A surface that mixes charged side chains with aromatic and aliphatic ones poses a chemical problem: a binder has to cover the nonpolar parts without stranding the charges beside them. This site, formed mostly by helices and loops of a transposase family protein from Pseudomonadota, was such a surface, and the binder was a nanobody. All structures were modeled, and every effect on binding is an estimate from those models that has not been tested experimentally.

Target sequence: MIKYHKHIGIDIGKYNFVVGIEGIKDTKEYENTSSGIFEFINDNKDILANSLTVVETTGGYELELLYSLCERGYVVHRADARKVKNFIRSYGNSAKTDKLDAKALGLYGKERADKLEVFKPESKQNIQLFRLVQRRNDLKQMLVAEKNRLQQANTDKFVKNSCINMIDVLSNQITEITIIR

Starting nanobody, numbered sequentially along the chain: QVQLVESGGGVVQTGDSLMLSCTVSGHIPGIAAMGWFRQTPRKQREFVAAIRKAFGTTIYGNSVKGRFTVSRDNAKNMVYLRMNSLKPEDTAVYFCAVARPGAEYLSDPSEYNYWGQGTQVTVSS

This is the structural model for those sequences.
């Protein structure tokens, strides 16, 4: 018999995701980026360690979150959208807000815990590709930050040249990662 | 009921190789990593090696780096420690352990929530 202390539901979209935790009335929203996922995990380390987390399939937007949780040993189920919709109908849910959908996913995990498969990464190549995409996104964020610093650089030639050099390094690394893909 | 059982210990000569195995039985909902520690009668428990379960990232203690290799077989729920170029200083009881979900510092024994009973390794000169 599989025993989880809590059940977490995550309604994930392209730009953000909504988290519902068993026993907590309000949901919380995070950006669907490397930094938003890190914030979610840091906010909830203790709860995640003893929980089943259910994430709805959304055509790939869920993958960075799934792999980030899986890398850390957290227990995650990647839910079939059709099965969740059928469960929601039997639950009698009339609301259509993302907050309710996250709570419904958590309840789905709680009611079906013994039947739900734990998510495993599909292949080593897919894991490597995921890591490369994460690195590329980090480098892009660094590049934007460095370009902003260059715009704020004024008469100090030394600082301006340092920013220009860093922009070149970051641009070249982004190109290298893109070609590998 | 969760059980970790080490095997493969024994008495060997300096310079020999030895492979330890650890079988994890029972249900553990989530595992961050599987690791090896060792202890001599007069010293604190020393980190030897660990491997992350999902993606296979390895980490080694300084005294064994380059000589020991940790690996795992997730389908069999096993972790292995290949020990090459053994020295008398490697003589110890070797323990298998499982790290809790979210564990960050795999060299820290407080991150591990299941432990085996240990297997003796003795390296003669």
């Amino acid at each position: 018999m599989i025993k989880y202390h809590k059940h977490i539901g995550i309604d994930i979209g392209k730009y953000n995701f909504v988290v519902g935790i068993e026993g907590i009335k309000d949901t919380k929203e995070y950006e669907n980026t490397s930094s938003g996922i890190f914030e979610f995990i840091n906010d909830n380390k203790d709860i995640l360690a003893n929980s089943l987390t259910v994430v709805e399939t959304t055509g790939g937007y869920e993958l960075e979150l799934l792999y980030s949780l899986c890398e850390r040993g957290y227990v995650v189920h990647r839910a079939d959208a059709r099965k969740v919709k059928n469960f929601i109908r039997s639950y009698g849910n009339s609301a259509k807000t993302d907050k309710l959908d996250a709570k419904a996913l958590g309840l789905y995990g709680k009611e079906r815990a013994d039947k739900l498969e734990v998510f495993k990464p599909e292949s080593k190549q897919n894991i490597q590709l995921f890591r490369l995409v994460q690195r590329r996104n980090d480098l892009k964020q660094m590049l934007v930050a460095e370009k902003n610093r260059l715009q704020q650089a004024n008469t100090d030639k030394f600082v301006k040249n340092s920013c220009i050099n860093m922009i070149d390094v970051l641009s070249n690394q982004i190109t290298e990662i893109t070609i590998i893909r | 009921q969760v059980q970790l059982v080490e095997s493969g210990g024994g008495v060997v000569q300096t310079g020999d190789s030895l492979m330890l195995s650890c079988t994890v039985s029972g249900h553990i909902p989530g595992i961050a990593a599987m690791g090896w520690f060792r202890q001599t009668p007069r010293k604190q428990r020393e980190f030897v090696a660990a491997i992350r379960k999902a993606f296979g990232t390895t980490i080694y203690g300084n005294s064994v780096k380059g000589r020991f290799t940790v690996s795992r077989d997730n389908a069999k729920n096993m972790v292995y420690l290949r020990m090459n170029s053994l020295k008398p200083e490697d003589t110890a009881v070797y323990f298998c352990a499982v790290a809790r979900p979210g564990a960050e510092y795999l060299s820290d024994p407080s991150e591990y929530n299941y432990w085996g009973q240990g297997t003796q390794v003795t390296v003669s000169s």

At the start, the binder's His27 in CDR1 lay against target Ile2. In CDR2, Ala54 met target Cys70, and Phe55 rested among target Tyr67, Glu71, Pro121, Ile127 and Arg131. In CDR3, Pro101 covered target Ala49, Gly73 and Tyr74, Gly102 made a backbone-to-backbone hydrogen bond with target Arg72, and Glu104 formed a salt bridge with target Lys45. Each trial edited the baseline, meaning the best design up to that point.

Trial 1, G30E/I31V/P101G, was computed to be strongly unfavorable. The binder's Gly30 and Ile31 in CDR1 had only grazed the target around Gly73, whereas Pro101 had made firm contact. Glycine removed the proline ring and its restraint on the backbone, which may have loosened CDR3. The variant could not be placed reliably, so its new contacts were unknown.

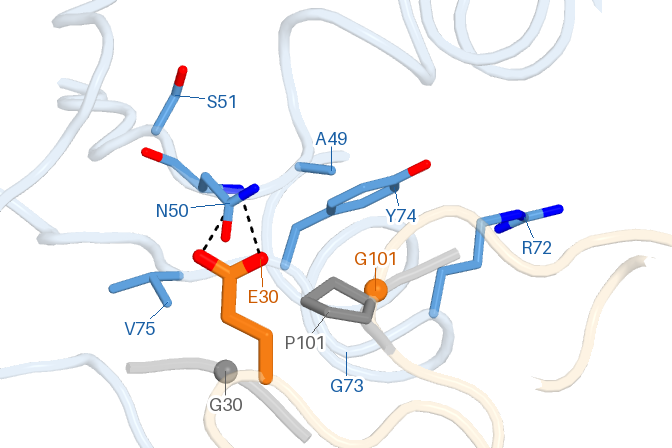
P101G and G30E near target Ala49, Gly73, Tyr74 and Val75, with old side chains gray, new ones orange and target residues blue. In every panel, a dashed line is a polar contact in that particular model; a bond that most other predictions lack is treated as absent in the text.

In trial 2, I31A/R52K/F55H was computed to be highly unfavorable, and no dependable binding mode emerged. The binder's Ile31 and Arg52 had made only glancing contacts. Histidine is smaller and more polar than Phe55 and plausibly suited target Pro121 and Ile127 less well, although the three edits could not be separated.

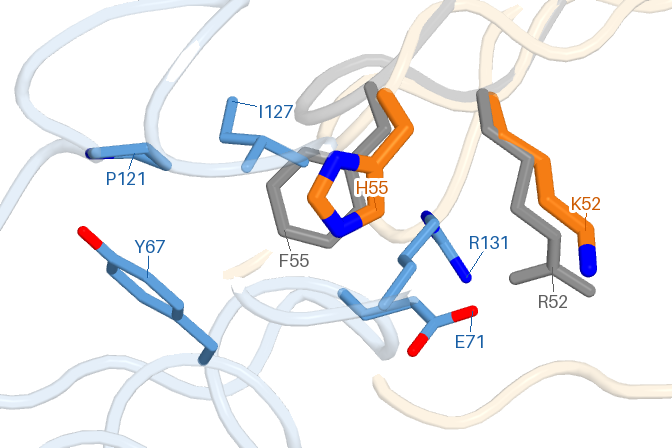
F55H and R52K laid onto the baseline pose, near target Tyr67, Glu71, Pro121 and Ile127.

R52N/A54P/E104M, in trial 3, was also computed to be strongly unfavorable, leaving the complex uncertain. Methionine could not replace the salt bridge from the binder's Glu104 to target Lys45. In CDR2, the positive charge near target Glu71 was removed, and proline may have constrained the loop beside target Cys70.

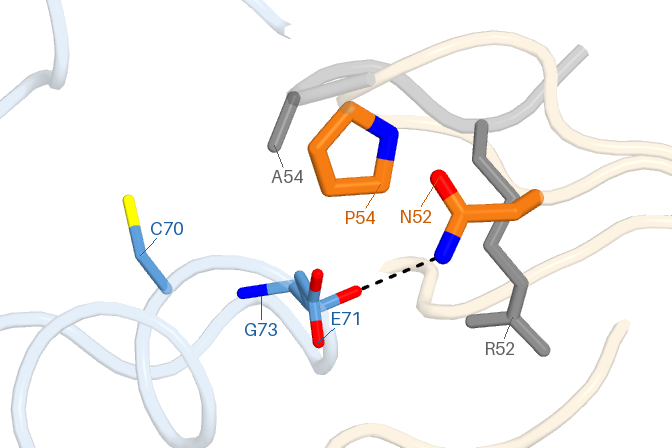
A54P and R52N beside target Cys70, Glu71 and Gly73.

Trial 4 introduced F55I/G102H and was computed to be unfavorable by a wide margin, with no trustworthy pose. Isoleucine kept the binder's position 55 hydrophobic but traded a flat ring for a branched chain. Histidine added bulk where Gly102 had approached the backbone of target Arg72. Either change could have upset the fit.

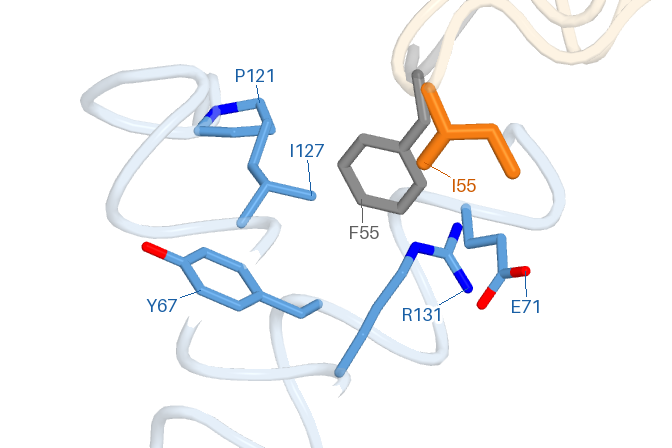
F55I laid onto the baseline pose, among target Tyr67, Glu71, Pro121, Ile127 and Arg131.

For trial 5, A54Y/F55Y/G56D was computed to be roughly neutral, and the starting design remained the baseline. The binder's Tyr54 reached target Pro121 in place of Cys70. Tyr55 hydrogen-bonded to target Glu71 and kept Ile127, but lost Tyr67, Pro121 and Arg131. Asp56 formed a salt bridge with target Lys124, where glycine had had no steady partner. The gains and losses appeared to cancel.

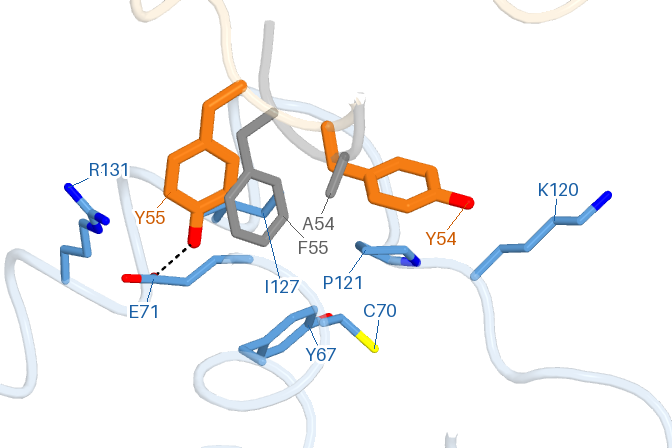
F55Y and A54Y near target Tyr67, Cys70, Glu71, Pro121 and Ile127.

Trial 6, G30K/R52A/G102Q, was computed to be very unfavorable, and the binder had no reliable placement. Two binder glycines received long polar side chains, one near target Gly73 and Val75 and the other at the backbone bond to target Arg72. Alanine also removed the charge near target Glu71. No single cause could be identified.

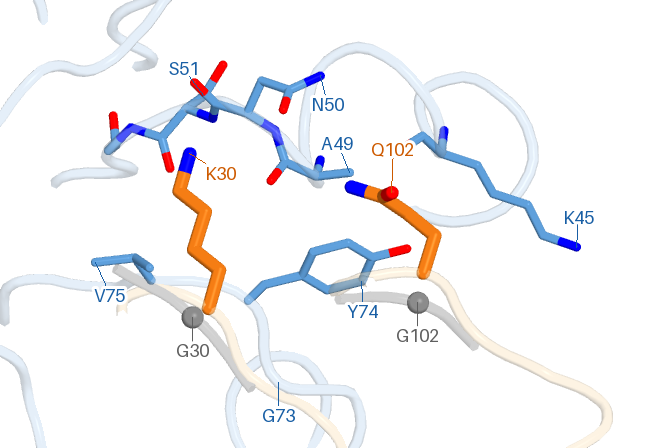
G102Q and G30K laid onto the baseline pose, near target Lys45, Ala49, Tyr74 and Val75.

The F55Q/P101Y pair of trial 7 was computed to be strongly unfavorable and gave no credible pose. Glutamine offered a flexible amide where the binder's Phe55 had supplied a nonpolar face, and tyrosine put a large ring where compact Pro101 had met target Ala49. Two of the main nonpolar contacts were probably disturbed at once.

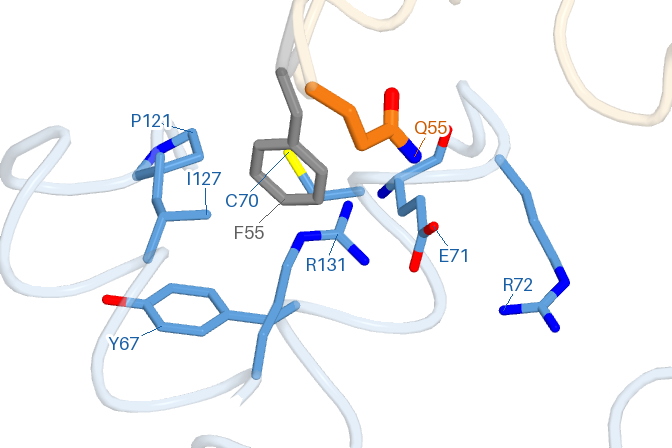
F55Q laid onto the baseline pose, near target Tyr67, Glu71, Pro121 and Ile127.

In trial 8, G30N/F55Y was computed to be unfavorable. The pose shifted, and the binder's Asn30 hydrogen-bonded to the backbone of target Cys70 and Tyr74 while contacting Gly73. Binder Pro29 gained target Ile2 and Val75, and binder Ala32 gained target Arg72. Tyr55, however, merely brushed target Glu71 and Arg131, so a closer CDR1 apparently did not repay the loss of the phenylalanine's packing.

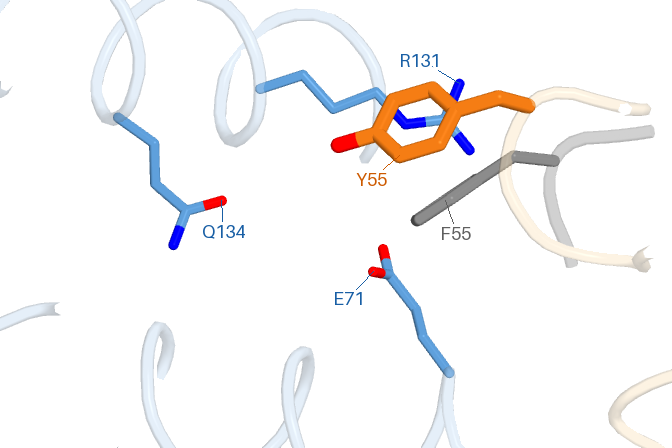
F55Y near target Glu71, Arg131 and Gln134, with the old binder laid onto the new pose.

Trial 9, I31V/F55Y, was likewise computed to be unfavorable. The binder's Val31 gained a backbone-to-backbone hydrogen bond with target Gly73. Tyr55 stayed against target Glu71, Pro121 and Ile127, hydrogen-bonded to the backbone of Tyr67 and made a backbone hydrogen bond to Lys124, while losing Arg131. These contacts did not readily explain the decline, though burying a hydroxyl can cost more than its hydrogen bond returns.

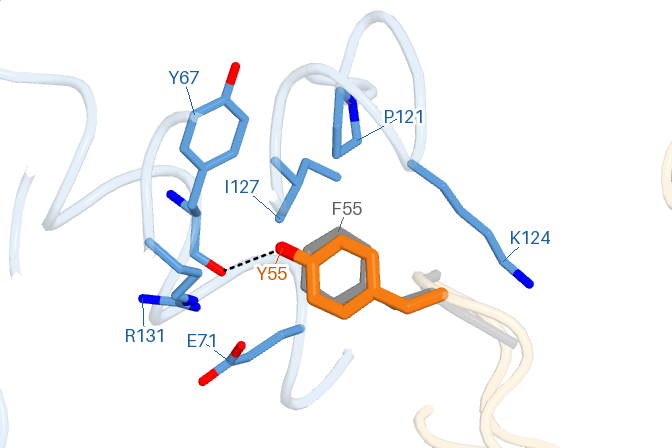
F55Y among target Tyr67, Glu71, Pro121, Lys124 and Ile127.

With trial 10, M34L/A54Y/G56E was computed to be favorable, and all three edits entered the baseline. Where the binder's Ala54 had met target Cys70, Tyr54 lay against target Lys120 and Pro121, whose aliphatic chain and ring suit an aromatic face. Neither Leu34 nor Glu56 had a steady target contact, and binder Pro101 lost target Gly73. Tyr54 was the most visible explanation, but it was not tested alone. Unlike in trial 5, Phe55 was retained beside it.

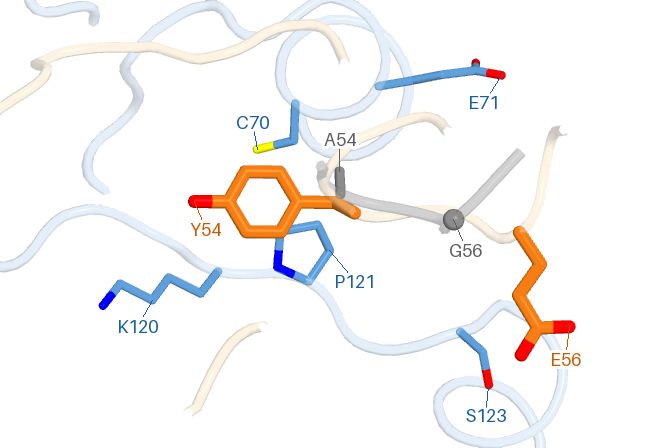
A54Y and G56E near target Cys70, Lys120, Pro121 and Ser123.

Against this new baseline, trial 11, G102W/A103Q/E104N, was computed to be strongly unfavorable, with the pose left unresolved. Tryptophan and glutamine enlarged the small binder residues next to target Arg72, possibly crowding the backbone hydrogen bond. Neutral asparagine could not maintain the salt bridge to target Lys45.

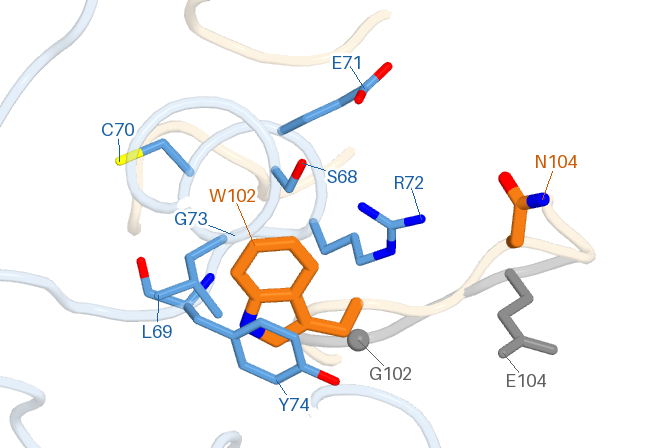
G102W and E104N laid onto the baseline pose, near target Glu71, Arg72, Gly73 and Tyr74.

R52I/N113E, the edits of trial 12, were computed to be highly unfavorable and yielded no dependable complex. The binder's Arg52 had only skimmed target Glu71 and Arg72, and Asn113 in CDR3 had no steady partner. Such sparse contacts did not explain so large a loss, which may have involved charge or loop shape.

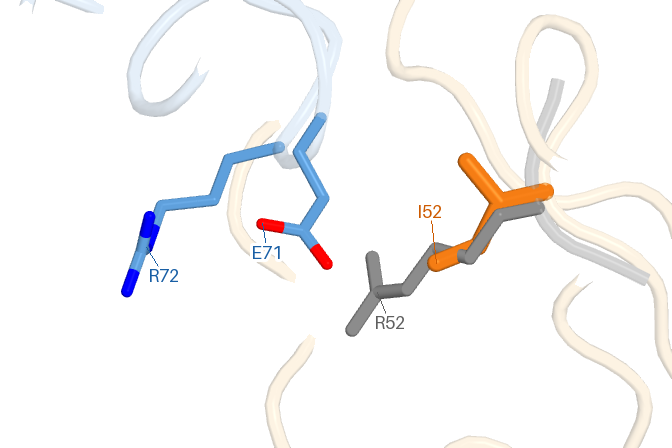
R52I laid onto the baseline pose, beside target Glu71 and Arg72.

Trial 13, G30Y/N113I, was computed to be strongly unfavorable, again without a reliable pose. Tyrosine added a ring where the binder's Gly30 had grazed target Gly73 and Val75, while isoleucine replaced a polar CDR3 residue that made no steady target contact. The trial could not show which edit, or whether their combination, was responsible.

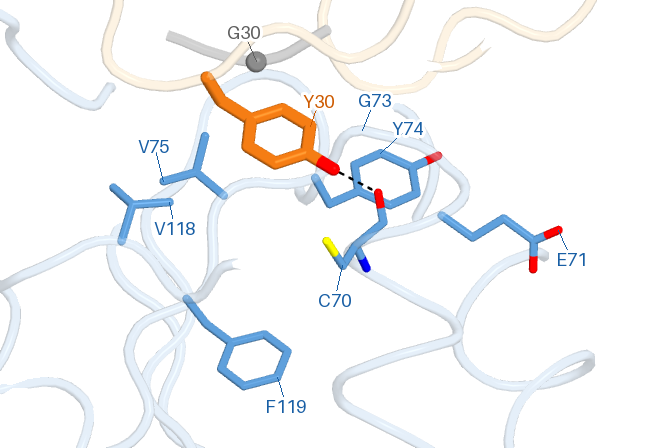
G30Y near target Cys70, Gly73, Val75 and Val118.

In trial 14, R52P/G102S was computed to be very unfavorable, and the binder's placement was uncertain. Proline removed both the charge near target Glu71 and a backbone NH from CDR2. Serine was a small addition at the backbone bond to target Arg72, but it cannot adopt every conformation open to glycine.

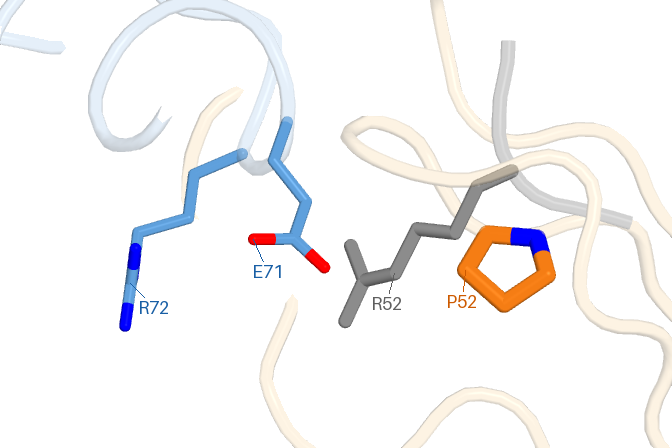
R52P laid onto the baseline pose, beside target Glu71 and Arg72.

Trial 15 brought Y54G/F55M/E56D, computed to be unfavorable by a large margin, with no convincing binding mode. Both rings at the tip of CDR2 were removed: Tyr54 had covered target Lys120 and Pro121, and Phe55 had met target Tyr67 and Glu71 in this baseline. Glycine and flexible methionine probably offered too little shaped surface. Position 56 stayed acidic.

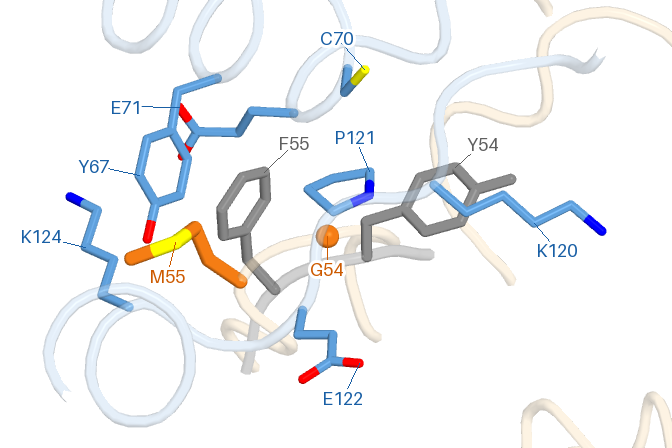
F55M and Y54G laid onto the baseline pose, near target Tyr67, Glu71, Lys120 and Pro121.

R52Q/G102S, in trial 16, was computed to be strongly unfavorable. The binder's Ser102 kept the backbone bond to target Arg72 and both hydrogen-bonded to and lay against target Tyr74, while Gln52 grazed only Glu71. Binder Ile31 and Pro101 also gained contacts with target Gly73, and binder Tyr54 with target Cys70. The contacts did not account for the result, a reminder that added interactions need not improve a design.

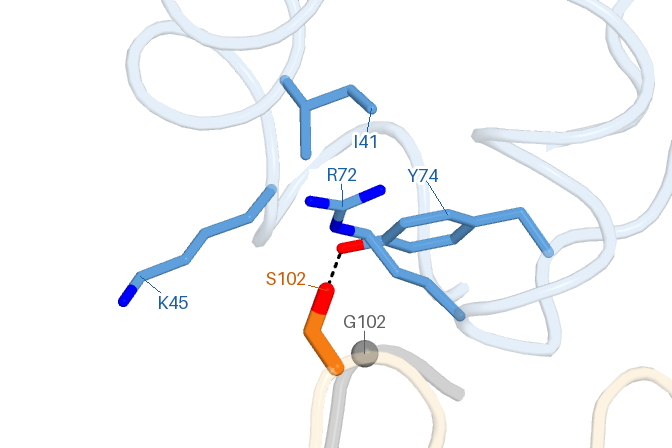
G102S near target Lys45, Arg72 and Tyr74.

Trial 17, L106W/S110E, was computed to be highly unfavorable, and no reliable pose was found. Neither CDR3 position had steadily contacted the target. The added bulk and charge may have changed how the loop folded against the nanobody itself, but the contacts offered no explanation.

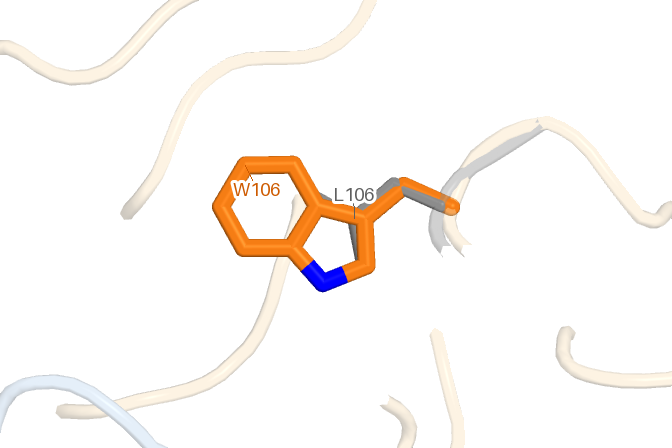
L106W laid onto the baseline pose, with no target residue close enough to be drawn.

In trial 18, G30Y/K53W was computed to be favorable and became the baseline. Where the binder's Gly30 had hardly met the target, Tyr30 lay against target Cys70, Gly73, Val118, Lys120 and Pro121 and hydrogen-bonded to the Cys70 backbone. Binder Pro29 gained target Val75, Ala32 gained target Gly73, and Arg52 hydrogen-bonded to the backbone of target Glu71, while Pro101 lost target Tyr74. Position 53 had no steady contact before or after. Since G30Y had also been part of the unfavorable trial 13, its value seemed to depend on the accompanying edit: Trp53 may have helped indirectly, Ile113 may have hurt, or both.

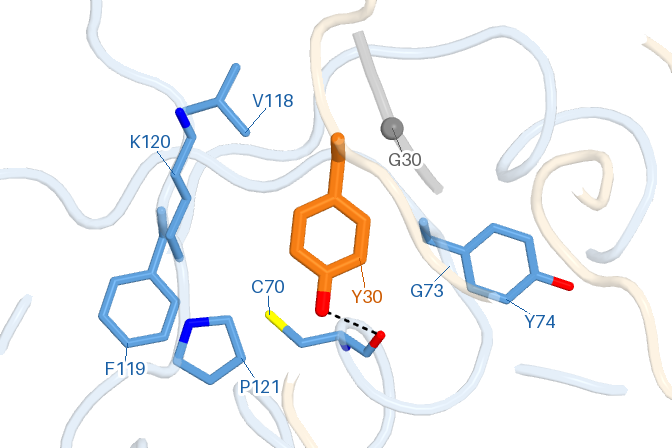
G30Y near target Cys70, Gly73, Val118, Lys120 and Pro121, with the old binder laid onto the new pose.

The best design overall was that of trial 18, carrying G30Y/M34L/K53W/A54Y/G56E. It was computed to be favorable relative to the start, and its interface was predicted with confidence.

Final nanobody: QVQLVESGGGVVQTGDSLMLSCTVSGHIPYIAALGWFRQTPRKQREFVAAIRWYFETTIYGNSVKGRFTVSRDNAKNMVYLRMNSLKPEDTAVYFCAVARPGAEYLSDPSEYNYWGQGTQVTVSS

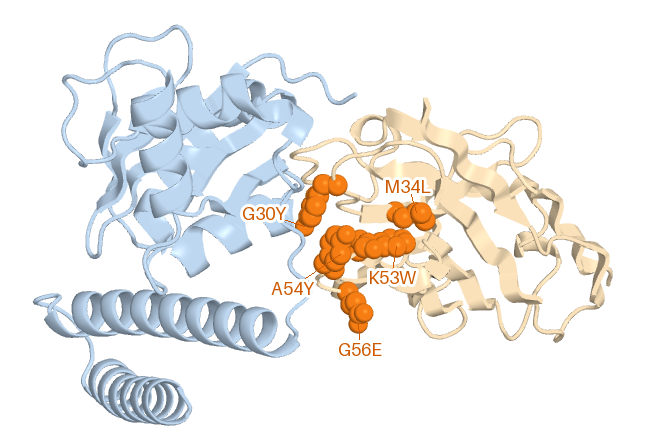
The whole final complex, with the target pale blue, the binder pale orange and the side chains that differ from the start as orange spheres.

The predictions favored a binder that presented aromatic rings around target Pro121. Tyrosine at binder position 30 bridged that loop and target Cys70, using both its ring and a hydrogen bond, and tyrosine at 54 covered target Lys120, Pro121 and Glu122. Phenylalanine at 55 met target Tyr67, Cys70, Glu71, Pro121, Ile127 and Phe130, with a backbone hydrogen bond to Arg131. No variant that replaced it improved, even with tyrosine. Around this core, the models favored keeping the binder's Arg52 by target Glu71, a compact Pro101 on target Ala49, Gly102 against the target Arg72 backbone, and an acidic Glu104 opposite target Lys45. Binder His27, Pro29 and Ala32 added contacts with target Ile2, Val75 and Gly73, respectively.

The predictions argued against trading the ring at 55 for polar or aliphatic side chains, enlarging 102, or removing the charge at 104. Every variant that changed Arg52 or Pro101 was also strongly unfavorable, and positions without steady contacts, such as 106, 110 and 113, could not be assumed free to vary. Because all edits came in groups, these preferences remain inferences from combinations.